Nanobody swaps against a Chryseobacterium DUF3168 protein

The nanobody covered two patches of its target, a DUF3168 domain-containing protein from Chryseobacterium: a strand with its adjoining loop, and a short helix bearing aromatic and aliphatic side chains. All structures and binding changes here were computed, not measured.

Target: MSLTEKFDRKRAAQAGQQDGDSAKDYPKGGTIRYVSFVMLDGKREFFCYADLVRCEFNPEKNEIVLTFRGVASVSLKGQNLLLLYEQFQNQIPRQVICADKRYKDLNSENESFVFEIIIYAI

Starting binder: QVKLEESGGGSVQAGGSLRLSCAASGHISSNYAVGWFRQVPGKEREGVARISSGDGDTWYADSVRDRFTISQDNAKNTVYLQMNSLKLEDTAIYYCTLLIFEKDVVGPLELVWGQGTQVTVSS

Here is the predicted structure of the unmutated complex.
């Protein structure tokens, strides 16, 4: 079991607990959720999950493309991105860190690893 | 601030063995892994082995699989790399590294490097 796999299981279990609401007749409490993308050089950008209208996973390209309506499209390239796709579906990641490809050798086949982030601003 | 101190490097004849140690000091309150990288001058660092703090899960580069064993002693906050059947191509500076992870963060939040220890294999 890899470090990322262990870490992702922990995060998925915790996320499944947070919104097990009994509040059927009133809106969910209003915490604005963001996700931050951290580039190799340390630059950071964050986006509001409320604007995330599409997440595409292309297994042949090992690529996720996120569409933030009216703001940007974000391309993520890496390894084992299906787990990350599922995490986005549940709005789990608060931060995605782009890491040097040299560190990919520390990953298992079931860990998400991101080595390229490209942001296409609108 | 976590600090790493490597020891156990030195010179050995081909076919011999060495054991590297990586002692961690400071507070580690998150999930983490300890890895070993090596670097031959003029080449990029390459991953050698890693061990996860919790379940002890391991990974090895193909070039060292079945010859090197990584292990941990949690009581001493120390990770070991046992290197057997050493070859000339194992000559390098060996670096211990700590990868720190955090809930809801994809990728390592922090990387901490040791200063390196020289391993020299001669015929």
């Amino acid at each position: 079991m890899s470090l990322t796999e262990k870490f992702d299981r922990k995060r998925a279990a915790q996320a499944g607990q947070q919104d097990g609401d009994s509040a059927k007749d009133y809106p969910k409490g209003g915490t604005i959720r963001y996700v931050s993308f951290v580039m190799l050089d340390g630059k950071r950008e964050f986006f509001c999950y409320a604007d995330l209208v599409r997440c595409e996973f292309n297994p042949e390209k090992n690529e996720i493309v996120l569409t933030f309506r009216g703001v940007a499209s974000v391309s993520l390239k890496g390894q084992n991105l299906l787990l990350l796709y599922e995490q986005f579906q549940n709005q789990i990641p608060r931060q995605v860190i782009c890491a040097d490809k040299r560190y990919k050798d520390l990953n298992s086949e079931n860990e998400s690893f991101v080595f390229e982030i490209i942001i296409y601003a609108i | 601030q976590v600090k790493l101190e490597e020891s156990g490097g030195g010179s050995v004849q081909a076919g011999g063995s060495l054991r590297l140690s990586c002692a961690a000091s400071g507070h580690i309150s998150s999930n983490y892994a300890v890895g070993w990288f090596r670097q031959v001058p003029g080449k990029e660092r390459e991953g050698v082995a890693r061990i996860s703090s919790g379940d002890g899960d391991t990974w090895y580069a193909d070039s060292v699989r079945d010859r090197f064993t990584i292990s941990q002693d949690n009581a001493k906050n120390t990770v070991y790399l046992q290197m057997n059947s050493l070859k000339l191509e194992d000559t390098a500076i060996y670096y211990c590294t700590l990868l720190i992870f955090e809930k809801d963060v994809v990728g390592p939040l922090e990387l901490v490097w040791g200063q390196g220890t020289q391993v020299t294999v001669s015929s």

Initially, binder CDR3 residues Asp104 to Val106 lay along target Ile92 to Ile97, joined by backbone hydrogen bonds. Binder Phe37, Arg50, Leu99, Leu111 and Trp113 gathered around the target's helical Tyr103 and Leu106. Each mutant was compared with the parent sequence, the best design up to that point.

In predicted binding, D55S+D104N left the binder on par with the parent sequence. In CDR2, Ser55 lost the aspartate's faint contact with target Lys6. Binder Asn104 kept the old contacts, reached target Ile32 and added hydrogen bonds to the target backbone at Ile92 and Gln95. These additions brought no net benefit, and neither swap was kept.

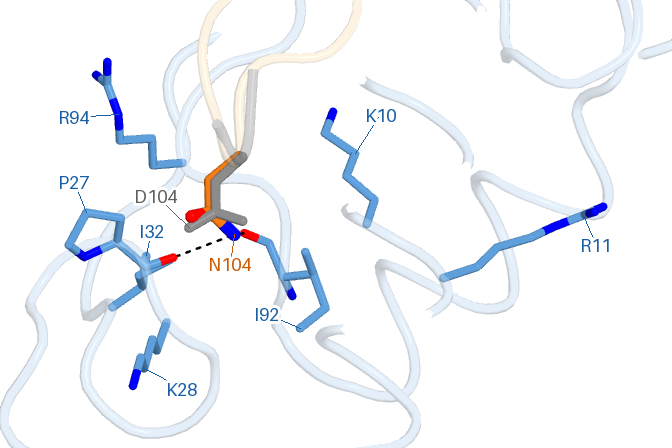
D104N, with the old side chain gray, the new one orange and target residues, including Ile32, Ile92 and Arg94, blue. Dashes in these pictures mark polar contacts in a single prediction; some don't hold up in repeat predictions, and the text doesn't count them.

With V105I adopted, the target was predicted to be held about equally tightly. The larger CDR3 side chain still rested on target Gln95 and Ile97 but left Arg94, while a shift brought binder Phe37 against target Arg102. The trade seemed even, and valine stayed.

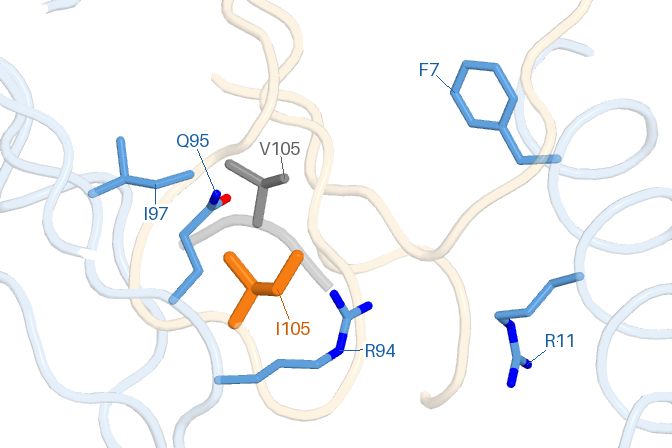
V105I beside target Arg94, Gln95 and Ile97.

The S52E mutant was expected to bind about as well as the parent sequence. Binder Ser52, in CDR2, had no lasting contact, and glutamate only grazed target Ser108. The charge apparently found no useful partner and was not retained.

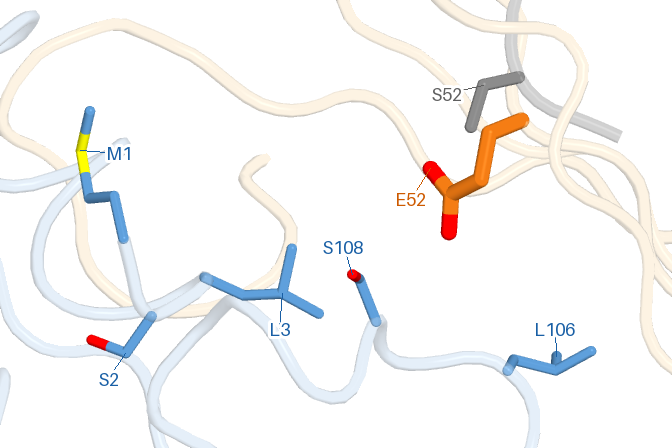
S52E with target Leu106 and Ser108.

The D55E+E102Y mutant lost predicted affinity and was dropped. CDR3 Glu102 had formed a salt bridge with target Arg94, which the neutral tyrosine merely brushed, and binder Glu55 lost the fleeting contact with target Lys6. Binder Asp104 took over the bridge and gained a backbone bond to target Gln95, evidently without compensating fully.

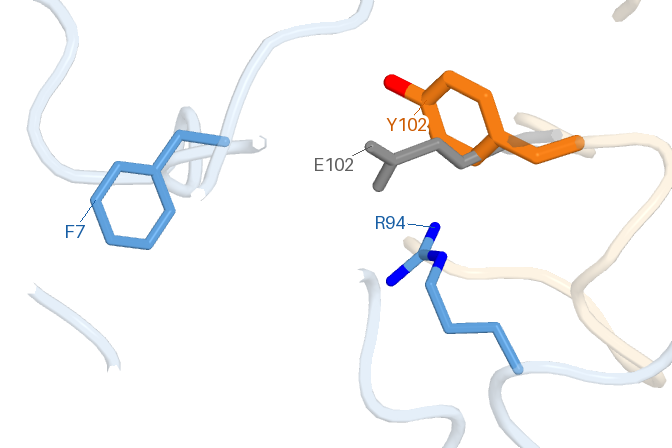
E102Y near target Phe7 and Arg94.

Computed for K103A: essentially unaltered binding. The CDR3 lysine had only skimmed target Arg11, Gln14 and Arg94, and alanine made no stable contact. Although binder Asp104 gained a salt bridge to target Arg94, the position seemed to matter little, and the parent sequence stood.

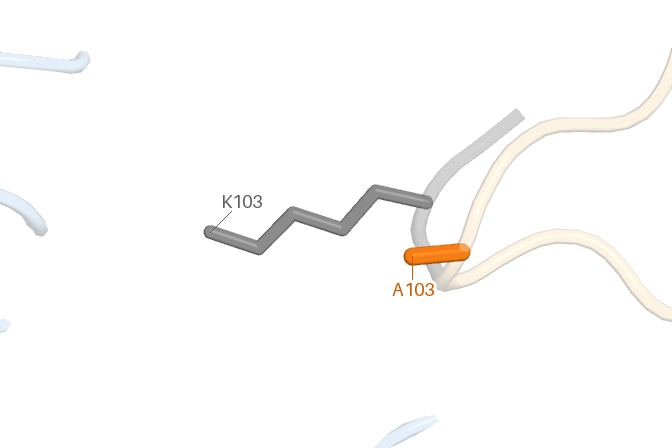
K103A, with the old binder laid onto the new pose and no target residue close enough to draw.

For binding the target, Y32F+R50E was predicted to be far inferior to the parent sequence, and no reliable pose emerged. CDR1 Tyr32 had made no lasting contact, whereas CDR2 Arg50 had lain against target Leu106, hydrogen-bonded to its backbone and paired with target Glu111. Facing that acid with another was the likelier cause, though the swaps were not separated. Both were discarded.

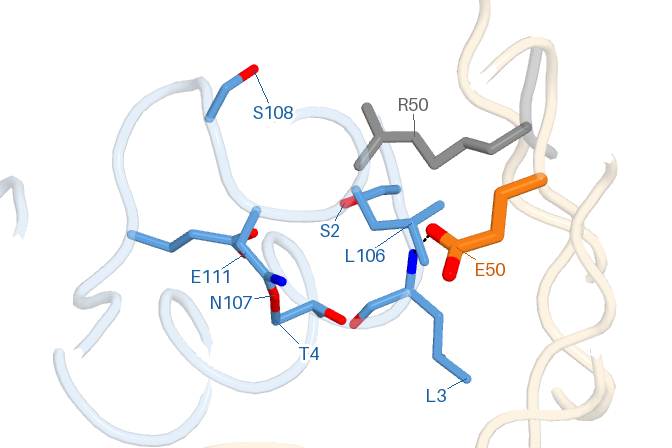
R50E among target Leu106, Asn107, Ser108 and Glu111.

With E102R in place, the target was expected to be held more weakly. The salt bridge to target Arg94 vanished, the new arginine found no partner, and binder Val105 also slipped off Arg94. Together with the tyrosine mutant, this suggested that an acid suited the position, and glutamate remained.

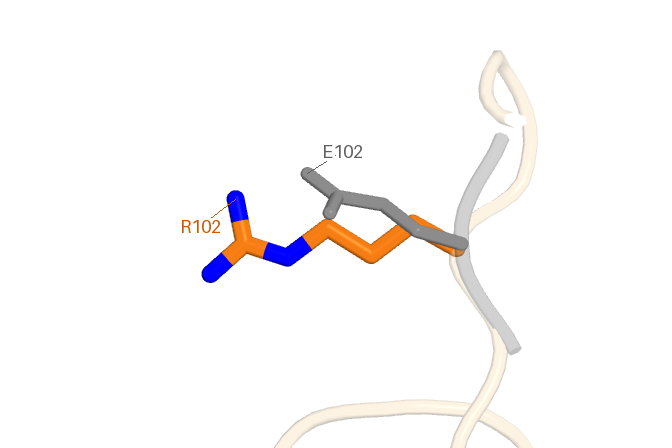
E102R, with the old binder overlaid on the new pose and no target residue within drawing range.

The V105A+G107F mutant was modelled to bind far less tightly than the parent sequence and could not be placed with confidence. Alanine shortened a side chain that had rested on target Arg94, Gln95 and Ile97, while phenylalanine added bulk where CDR3 Gly107 had grazed target Ile97. Lost packing or crowding could explain the result, and neither swap survived.

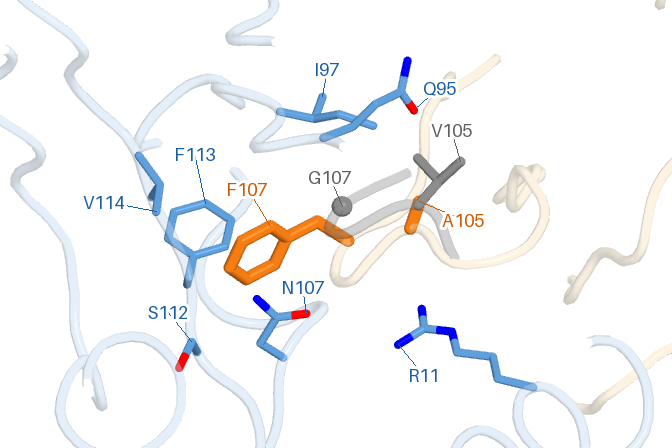
V105A+G107F with target Gln95, Ile97 and Val114.

The L109I mutant gained predicted affinity and became the parent sequence. CDR3 Leu109 had scarcely reached target Gln95 and Ile97, but in a shifted pose isoleucine settled against Ile97. Branching nearer the backbone probably fitted this hydrophobic spot on the strand better.

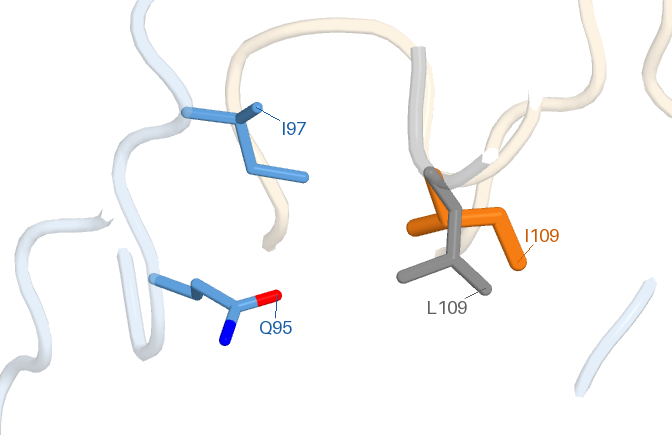
L109I beside target Gln95 and Ile97.

Computed for D104N+L111I: tighter binding, so both swaps were carried forward. Binder Asn104 retained contact with target Ile92 and the backbone bond to Arg94, but stopped packing against that arginine. Binder Ile111 met target Tyr103, as leucine had. The pose moved, adding binder Leu99 against target Tyr103 and binder Pro108 against target Ala99. This resettling may explain the gain, which could not be assigned to either swap alone.

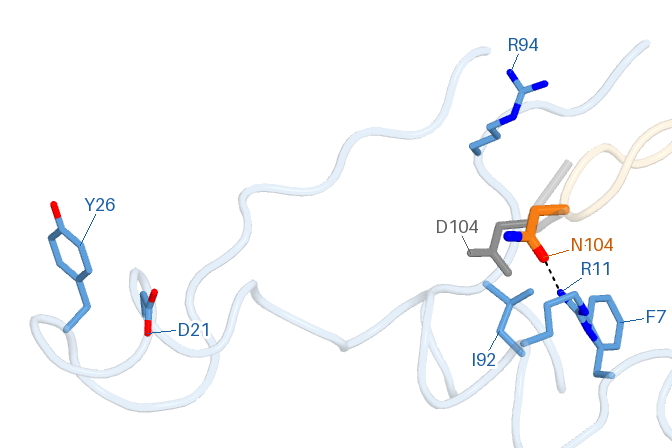
D104N near target Ile92 and Arg94.

In modelled binding, G35N made the binder inferior to the parent sequence. CDR1 Gly35 had lightly touched target Leu106. Asparagine made no stable contact, and binder Phe37 and Leu99 both lost that leucine. Binder Arg50 traded its bond to the target Asp105 backbone for a salt bridge with Glu111. The added polar side chain probably disturbed the hydrophobic cradle, so glycine stayed.

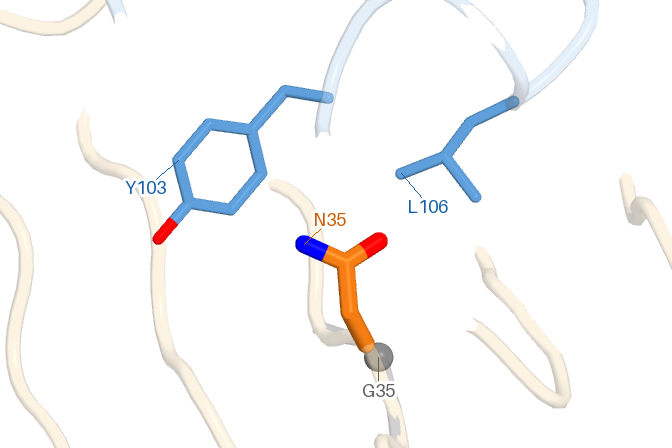
G35N with target Tyr103 and Leu106, the old binder laid onto the new pose.

On adopting S52I+D55H, the binder was predicted to hold the target more tightly, and both swaps entered the parent sequence. Binder Ile52 packed against target Ser108, which serine had hardly reached, while binder His55 gave up the aspartate's marginal contact with target Asn110. The added packing was a plausible cause, but the pose shifted and neither swap was tested alone.

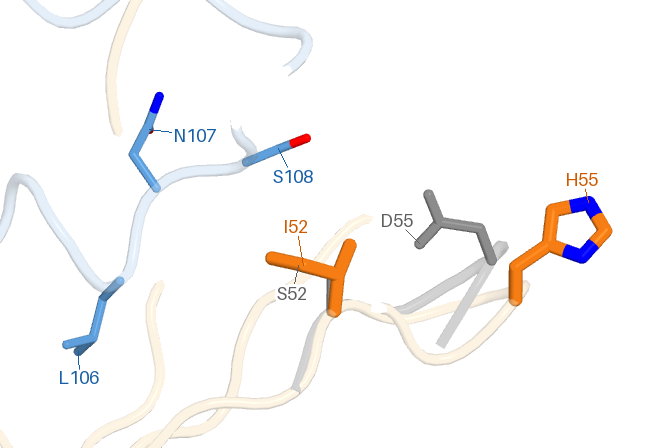
S52I+D55H near target Leu106, Asn107 and Ser108, the old binder laid onto the new pose.

The L99D+V106F mutant was expected to bind far less tightly than the parent sequence and took a different pose. Binder Asp99 replaced leucine's packing against target Tyr103 and Leu106 with a hydrogen bond to the tyrosine. Binder Phe106 kept valine's contacts and additionally reached target Phe113 and Val114. Charge in a hydrophobic cluster, excess bulk at the strand, or both may have been responsible, and the pair was rejected.

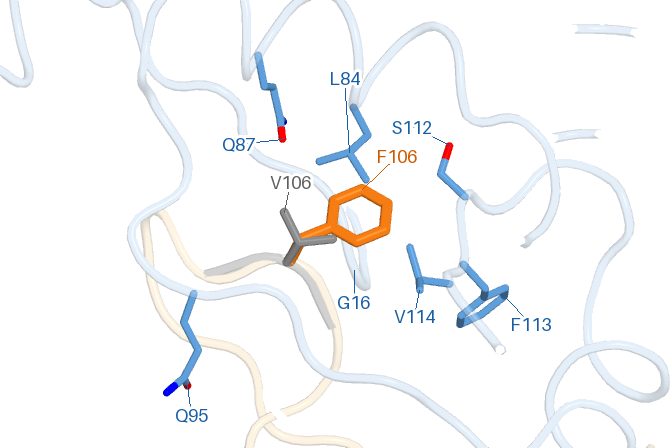
V106F among target Leu84, Ser112, Phe113 and Val114, the old binder laid onto the new pose.

The R50H+L99I mutant lost computed affinity and was set aside. Binder His50 still touched target Leu106 but lacked arginine's hydrogen bonds to the target backbone at Asp105 and Asn107, presumably being too short. Binder Ile99 preserved leucine's contacts. Elsewhere, binder Thr97 left target Leu106 and binder Trp113 lost its hydrogen bond to target Tyr103. New contacts, including a salt bridge from binder Glu44 to target Arg102, apparently fell short of compensating.

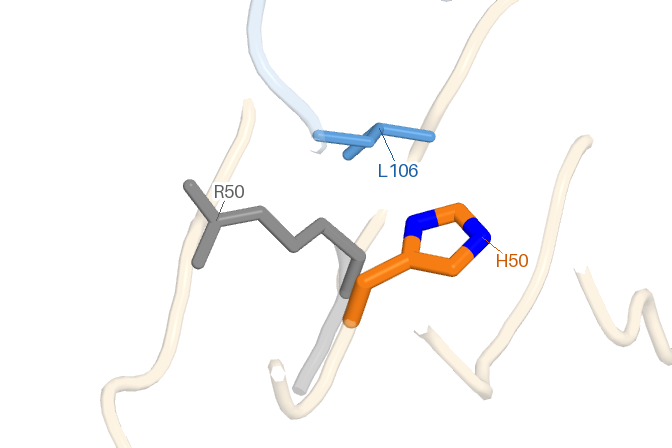
R50H beside target Leu106, the old binder laid onto the new pose.

Computed for G107R: much weaker binding, with no dependable pose, so glycine was retained. Both large replacements at this CDR3 position had now accompanied severe losses, suggesting that the loop needed glycine's small size or backbone freedom to pass target Ile97.

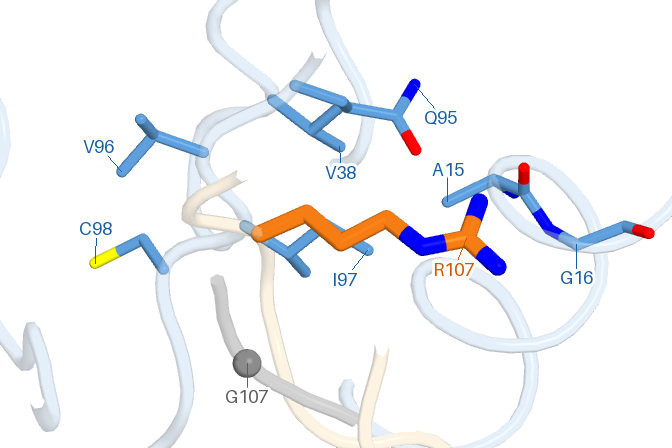
G107R laid onto the earlier design's pose, with target Gln95, Val96, Ile97 and Cys98.

The best design carried S52I+D55H+D104N+L109I+L111I. It was predicted to bind far better than the starting binder, with a confidently modelled interface.

Final binder: QVKLEESGGGSVQAGGSLRLSCAASGHISSNYAVGWFRQVPGKEREGVARIISGHGDTWYADSVRDRFTISQDNAKNTVYLQMNSLKLEDTAIYYCTLLIFEKNVVGPIEIVWGQGTQVTVSS

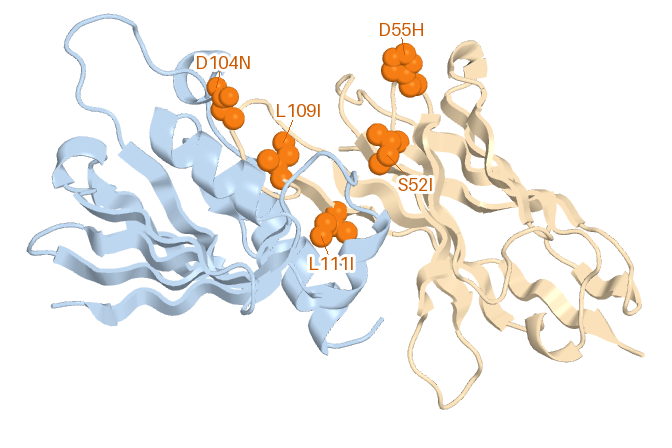
The whole final complex, with the target pale blue, the binder pale orange and side chains differing from the start as orange spheres.

Overall, the predictions favored a binder that gripped both patches. At the strand, binder Asn104 and Val106 paired with the target backbone, while compact hydrophobic side chains supplied the packing: binder Val105 and Ile109 against target Ile97, and binder Val106 against target Leu84 and Val96. At the helix, target Tyr103 and Leu106 suited a largely nonpolar cradle of binder Phe37, Thr97, Leu99, Ile111 and Trp113. Alongside, binder Arg50 offered a long hydrogen-bond donor, and binder Ile52 covered target Ser108.

The predictions also favored keeping the binder's acid at 102 and its glycines at 35 and 107. With less certainty, because those swaps came in pairs, they argued against replacing binder Arg50, placing charge at 99, trimming Val105 or enlarging Val106.